Researcher: The target is a CopG family transcriptional regulator from Gammaproteobacteria.

Target sequence: MGVSKAYRVQIYPPRQVHILLKELAKESGQTVSKTAVSLIEQALNNDSTLLEIRNVQVDQKEIYQQLINLISINVATTDFLLKKTCSEDEMAEAKQVISARTNALREYFIGGAENGND

Starting minibinder sequence: MIVLDPDGEFEEDARKLVEEFIEELNSDDGPNPFEIYERFQSELFELVEKNPSMENIIIYQEYTTALLMALARRVLR

Computed backbone of the complex, before any changes:
């Protein structure tokens, strides 16, 4: 039987959370600190809650990385095609036209086309 | 919008690919959206390689950007 260790953690709850902790502590006959620990333990022991937080963070990071990779490939491929096909004057013109058409695409996708629930 | 070649073979083919992509992307039982994008982007690149003009490269860039924006909208909802 070793001595169990308790590690100090300071929290700064918003006013509404603080009020709720005080009410729960009063109802259970416990200190506010012990009540907070019990709620934290309950949340940590909920397998789906902990797994959901980790899975959401991993999924979103992977999605962002994939999109960045695809954007990079798109830019590099366009640069390759233009350099292979166009003179310097043609390249400057093409970039200006591409910029104008990209702005129109952005407005279409940001405007939320009336095809859906938007 | 400046229409570069409205009756051109490349732009018509590219437009059809984008339409098919959107349809497949919205399918309930479809494959991974990134796999759908990779396939259609590859097809679009093959089309522009067959007839690489400045006009077709501009159209290619517009349509591959549209595929990418639709993909991002689908996966970031």
């Amino acid at each position: 039987m070793g001595v169990s260790k308790a590690y100090r953690v300071q929290i700064y709850p918003p006013r509404q959370v603080h009020i709720l902790l005080k009410e729960l502590a009063k109802e259970s006959g416990q200190t506010v600190s012990k009540t907070a620990v019990s709620l934290i333990e309950q949340a940590l022991n909920n397998d789906s809650t902990l797994l959901e937080i980790r899975n959401v963070q991993v999924d979103q990071k992977e999605i962002y990385q994939q999109l960045i990779n695809l954007i990079s490939i798109n830019v590099a491929t366009t640069d390759f095609l233009l350099k292979k096909t166009c003179s310097e004057d043609e390249m400057a013109e093409a970039k200006q036209v591409i910029s104008a058409r990209t702005n129109a695409l952005r407005e279409y996708f940001i405007g939320g086309a009336e095809n859906g629930n938007d | 919008m400046i229409v570069l070649d409205p009756d051109g073979e490349f732009e018509e083919d590219a437009r059809k690919l984008v339409e098919e992509f959107i349809e497949e992307l919205n399918s309930d039982d479809g494959p991974n959206p990134f796999e759908i994008y990779e396939r259609f982007q590859s097809e679009l690149f093959e089309l522009v390689e067959k007839n690489p003009s400045m006009e077709n490269i501009i159209i290619y860039q517009e349509y591959t950007t549209a595929l990418l924006m639709a993909l991002a909208r689908r996966v970031l909802r």

Modeller: Every structure and change in binding here is predicted, not measured.

Researcher: The first variant changes binder methionine 54 to tyrosine and threonine 64 to asparagine. Does that compromise binding relative to the starting design, our reference?

Modeller: Yes, predicted binding is far worse. In the reference's third helix, Met54 rests against target Cys86, Glu90 and Ala94, and Thr64 against target Asn74. The variant cannot be placed reliably on the target, so contacts offer no explanation, and neither edit can be singled out.

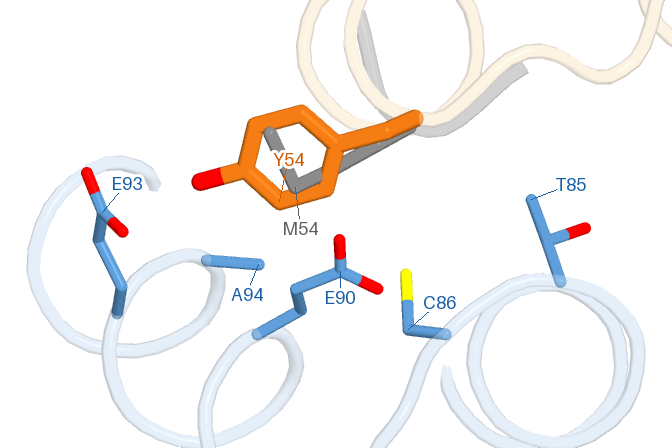
Methionine 54 to tyrosine, with the old side chain gray, the new one orange, and target residues including Cys86, Glu90 and Ala94 blue. In every panel, a dashed line is a polar contact in that particular model; some don't hold up in repeat predictions, and the text doesn't count them.

Researcher: Is tyrosine 37 to glutamate beneficial, detrimental or neutral?

Modeller: Detrimental, by prediction. Tyr37, in the binder's second helix, lies against target Leu70, which glutamate only grazes. A charged carboxylate is probably a poorer cover for that leucine than an aromatic ring.

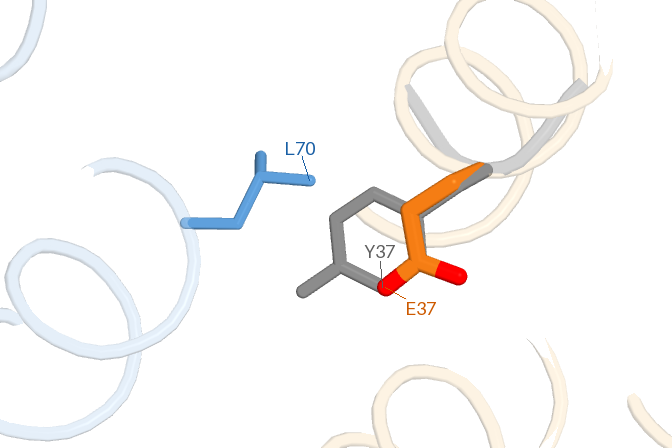
Tyrosine 37 to glutamate beside target Leu70, with the old binder overlaid on the new pose.

Researcher: Does binding rise after methionine 1 to glutamine together with isoleucine 57 to leucine?

Modeller: No, predicted binding falls. Binder position 1 sits in a loop and has no lasting target contact with either residue. At position 57, in the third helix, leucine meets the same target residues as isoleucine: Leu81, Leu82 and Thr85. Elsewhere, polar contacts appear while binder Tyr60 leaves target Thr77. These mixed changes give no clear cause.

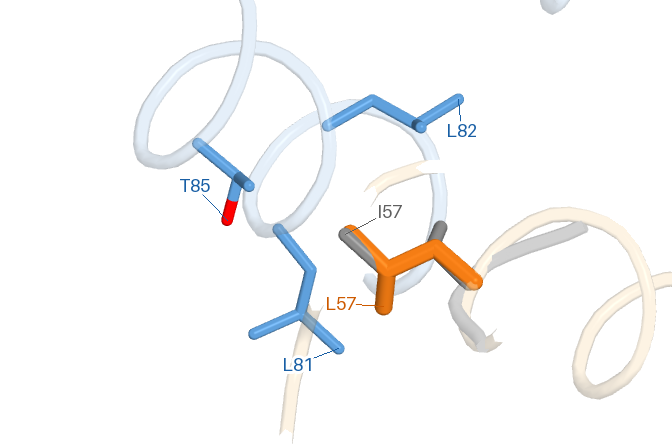
Isoleucine 57 to leucine beside target Leu81, Leu82 and Thr85.

Researcher: Is binding lost with leucine 68 to serine?

Modeller: Yes, modelled binding declines. Leu68, in the binder's third helix, nestles against target Leu70 and Ile71. Serine gives up both and hydrogen bonds to target Asn74, as binder Tyr37 now does too. The new bonds apparently do not repay the lost hydrophobic packing.

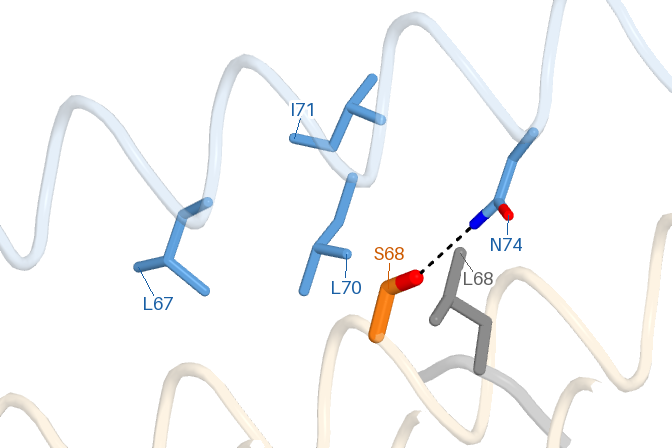
Leucine 68 to serine among target Leu67, Leu70, Ile71 and Asn74.

Researcher: Is tyrosine 60 to threonine likely to strengthen binding?

Modeller: No, it is predicted to weaken it. Tyr60 reaches from the binder's third helix to target Thr77 and Leu81, whereas threonine keeps no consistent contact. It seems too short to bridge the gap.

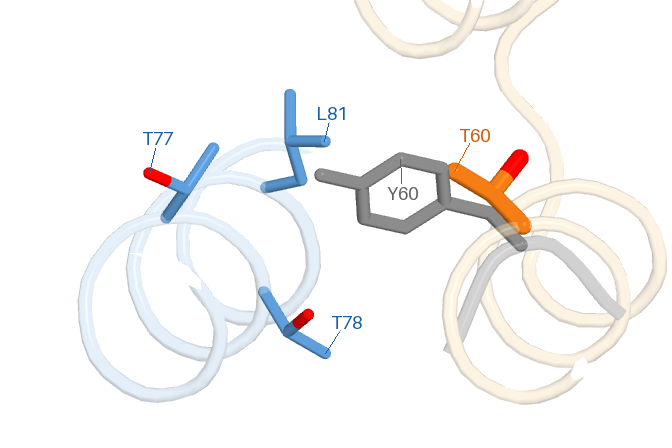
Tyrosine 60 to threonine near target Thr77, Thr78 and Leu81.

Researcher: Does isoleucine 57 to leucine on its own compromise binding?

Modeller: Yes, it compromises predicted binding. Both residues touch target Leu81, Leu82 and Thr85. Farther away, binder Arg73 gains a hydrogen bond to the backbone of target Phe109, and binder Leu76 loses target Ile63. The contacts do not settle the cause, though isoleucine branches closer to the backbone and may fit this patch better.

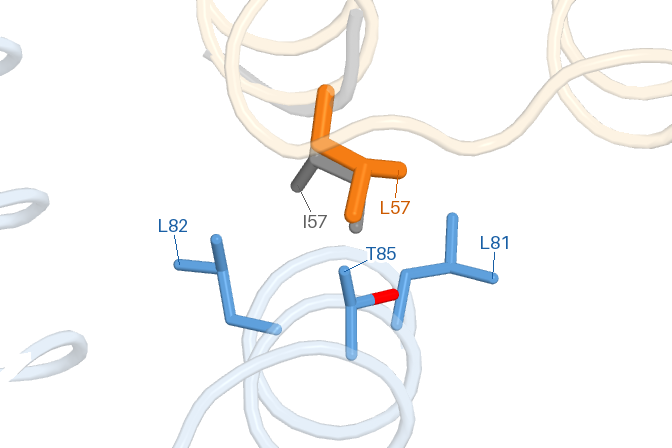
Isoleucine 57 to leucine, shown with target Leu81, Leu82 and Thr85.

Researcher: Choose one label for leucine 71 to phenylalanine: beneficial, detrimental or neutral.

Modeller: Detrimental, as computed. Leu71, in the binder's third helix, touches target Leu67. Phenylalanine reaches target Leu70 as well, but binder Phe34 loses its own contact with Leu67. The larger ring may compete with a neighbour for surface that is already covered.

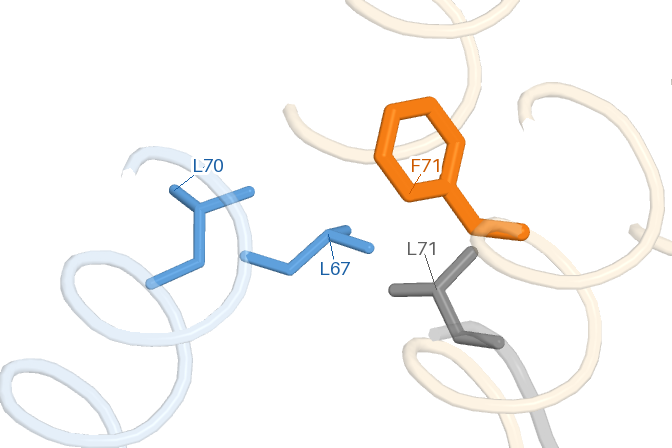
Leucine 71 to phenylalanine beside target Leu67 and Leu70.

Researcher: Does binding rise after methionine 54 to aspartate?

Modeller: No, predicted binding falls steeply. Methionine contacts target Cys86, Glu90 and Ala94, but the aspartate variant has no trustworthy bound arrangement to compare. Plausibly, a short acidic side chain both sacrifices packing and is repelled by target Glu90 and Glu93.

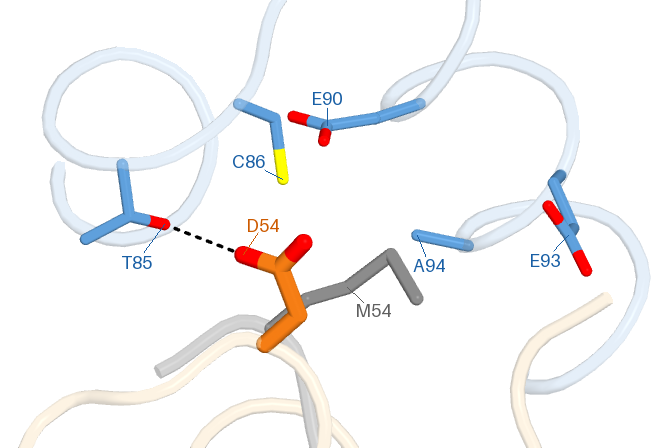
Methionine 54 to aspartate, shown with target Cys86, Glu90, Glu93 and Ala94.

Researcher: Is binding lost with alanine 66 to tyrosine?

Modeller: No, the prediction is a gain. Ala66, in the binder's third helix, touches only target Leu105. Tyrosine keeps that contact and extends to target Tyr108 and Phe109, so its ring probably covers a hydrophobic, aromatic patch beyond alanine's reach. This variant replaces the starting design as the reference.

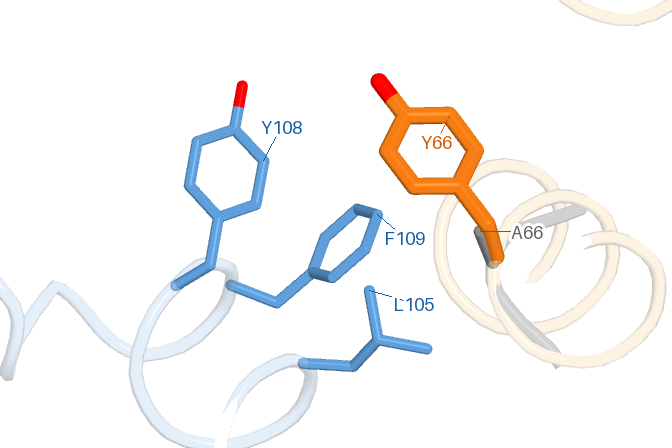
Alanine 66 to tyrosine beside target Leu105, Tyr108 and Phe109.

Researcher: Are isoleucine 57 to serine and leucine 68 to alanine together likely to strengthen binding?

Modeller: No, they are expected to weaken it. Binder Ser57 keeps target Leu81 and hydrogen bonds to Thr85, but loses Leu82. Binder Ala68 only brushes target Leu70, where leucine engages both Leu70 and Ile71. Both edits remove hydrophobic bulk, a likely cost, although their shares cannot be separated.

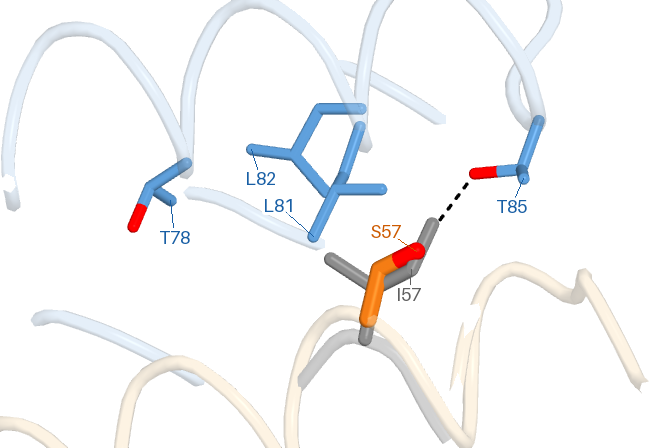
Isoleucine 57 to serine among target Thr78, Leu81, Leu82 and Thr85.

Researcher: Does threonine 64 to asparagine alone compromise binding relative to the reference?

Modeller: Yes, modelled binding suffers. Both residues sit against target Asn74, and asparagine adds a hydrogen bond to it, so the contacts do not explain the decline. An extra hydrogen bond need not help, since polar groups must give up bonds to water to form it.

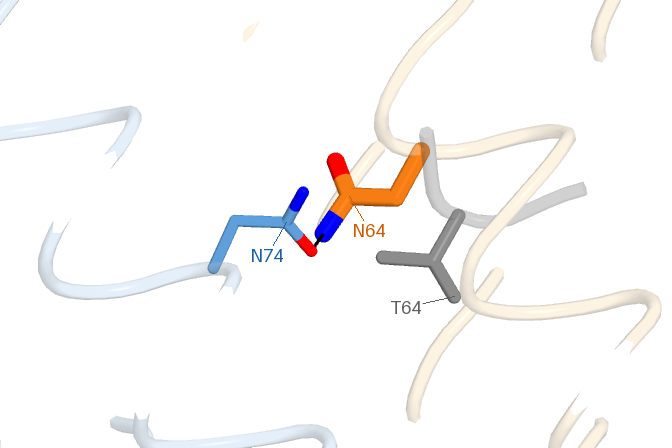
Threonine 64 to asparagine beside target Asn74.

Researcher: Which label fits leucine 76 to isoleucine: beneficial, detrimental or neutral?

Modeller: Neutral, in the prediction. Leu76, in the binder's terminal loop, contacts target Ile63 and Leu67, while isoleucine contacts target Tyr64 and Leu67. That looks like an even exchange of hydrophobic partners. The reference keeps leucine.

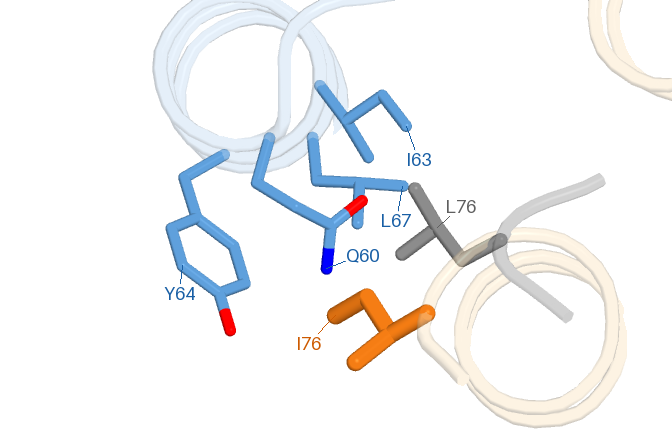
Leucine 76 to isoleucine near target Gln60, Ile63, Tyr64 and Leu67.

Researcher: Does binding rise after methionine 1 to serine plus leucine 68 to isoleucine?

Modeller: Yes, predicted binding rises. Binder Ile68 retains leucine's contacts with target Leu70 and Ile71 and adds Asn74, while binder position 1 has no stable contact before or after. A better hydrophobic fit at 68 is a plausible reason, but no variant isolates it. Both edits pass into the new reference.

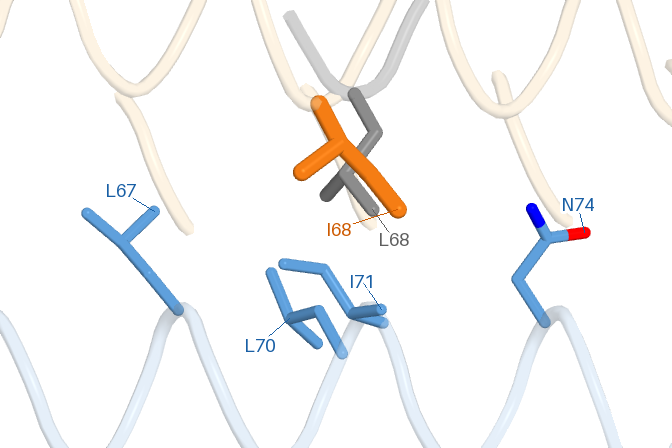
Leucine 68 to isoleucine among target Leu67, Leu70, Ile71 and Asn74.

Researcher: Is binding lost with methionine 54 to lysine?

Modeller: No, computed binding is preserved. Lysine keeps target Cys86 and Ala94, and trades contact with target Glu90 for a salt bridge to Glu93. Its long carbon chain probably stands in for methionine, with a charge that suits this acidic patch better than aspartate's. With no clear gain, the reference keeps Met54.

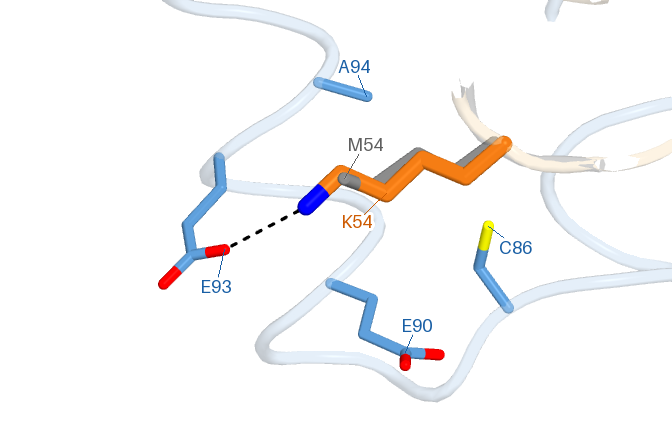
Methionine 54 to lysine beside target Cys86, Glu90, Glu93 and Ala94.

Researcher: Is methionine 69 to leucine likely to strengthen binding?

Modeller: No, it is predicted to be neutral. Met69, in the binder's third helix, lies against target Leu105, Arg106 and Phe109. Leucine drops only Arg106, which suggests that the two hydrophobic partners matter more. Methionine stays in the reference.

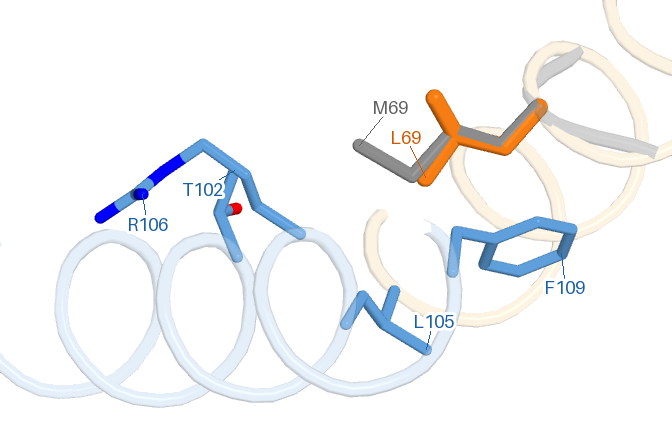
Methionine 69 to leucine near target Thr102, Leu105, Arg106 and Phe109.

Researcher: Does tyrosine 66 to leucine compromise binding?

Modeller: Yes, predicted binding is weaker. In the current reference, binder Tyr66 touches target Leu105 and Phe109, and so does leucine. However, its binder neighbours lose contacts: Thr65 its hydrogen bond to target Asn74, Met69 its contact with Leu105, and Ala70 its contact with Phe109. The ring may help seat this whole stretch of helix, and the reference retains it.

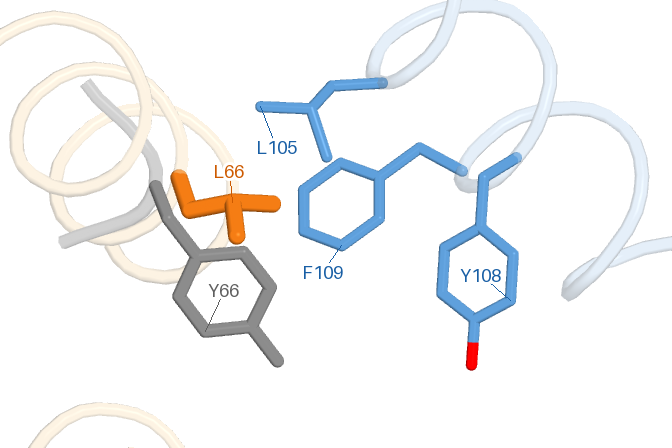
Tyrosine 66 to leucine beside target Leu105, Tyr108 and Phe109.

Researcher: Is glutamine 61 to asparagine beneficial, detrimental or neutral?

Modeller: Beneficial, by prediction. In the reference, Gln61 of the third helix touches target Thr78 and Ile98 but lacks the hydrogen bond to Thr78 that it makes in the starting design. Asparagine keeps both contacts and forms that bond, while binder Val48 gains contact with target Leu81. Being one carbon shorter may position the amide better. This variant becomes the reference.

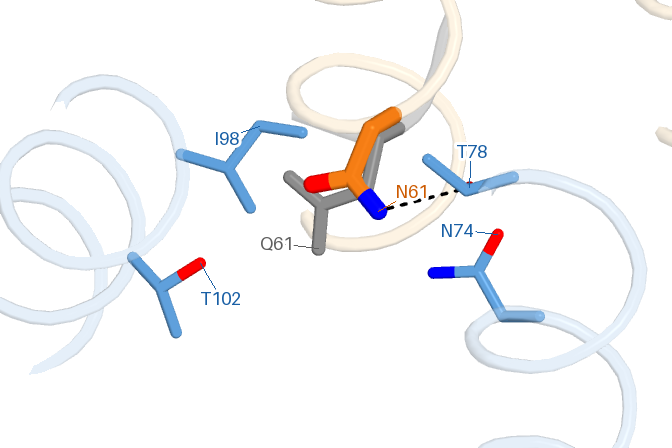
Glutamine 61 to asparagine among target Asn74, Thr78, Ile98 and Thr102.

Researcher: Which design is best overall?

Modeller: That latest reference, whose predicted binding is far better than the starting design's, with a confidently modelled interface. It carries methionine 1 to serine, glutamine 61 to asparagine, alanine 66 to tyrosine and leucine 68 to isoleucine.

Final sequence: SIVLDPDGEFEEDARKLVEEFIEELNSDDGPNPFEIYERFQSELFELVEKNPSMENIIIYNEYTTYLIMALARRVLR

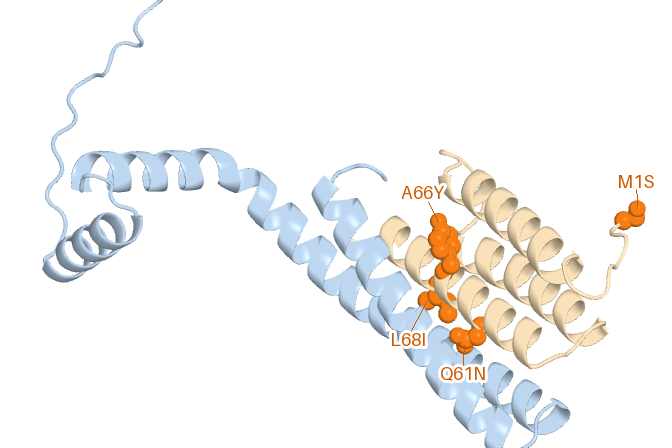
The whole final complex, with the target pale blue, the binder pale orange, and side chains that differ from the start as orange spheres.

Researcher: What does this target want from a binder?

Modeller: The predictions favor a long, mostly hydrophobic face on the binder's third helix, supported by Phe34, Tyr37 and Phe45 from the second. Shape appears to matter: isoleucine at binder position 57 against target Leu81 and Leu82, and probably isoleucine at 68 against target Leu70 and Ile71. Tyrosine suits binder position 60, reaching target Thr77 and Leu81, and position 66, covering target Leu105 and Phe109.

Among polar contacts, they favor a short amide at binder position 61, bonded to target Thr78. Binder Glu62 pairs with target Arg101 and binder Thr65 with target Asn74, though no edit tests either. The binder tolerates lysine at 54, leucine at 69 and isoleucine at 76.

The predictions argue against acidic residues at binder positions 37 and 54, small polar ones at 60 and 68, leucine at 57 or 66, asparagine at 64 and phenylalanine at 71. Overall, they favor keeping well-fitted hydrophobic packing over trading it for hydrogen bonds.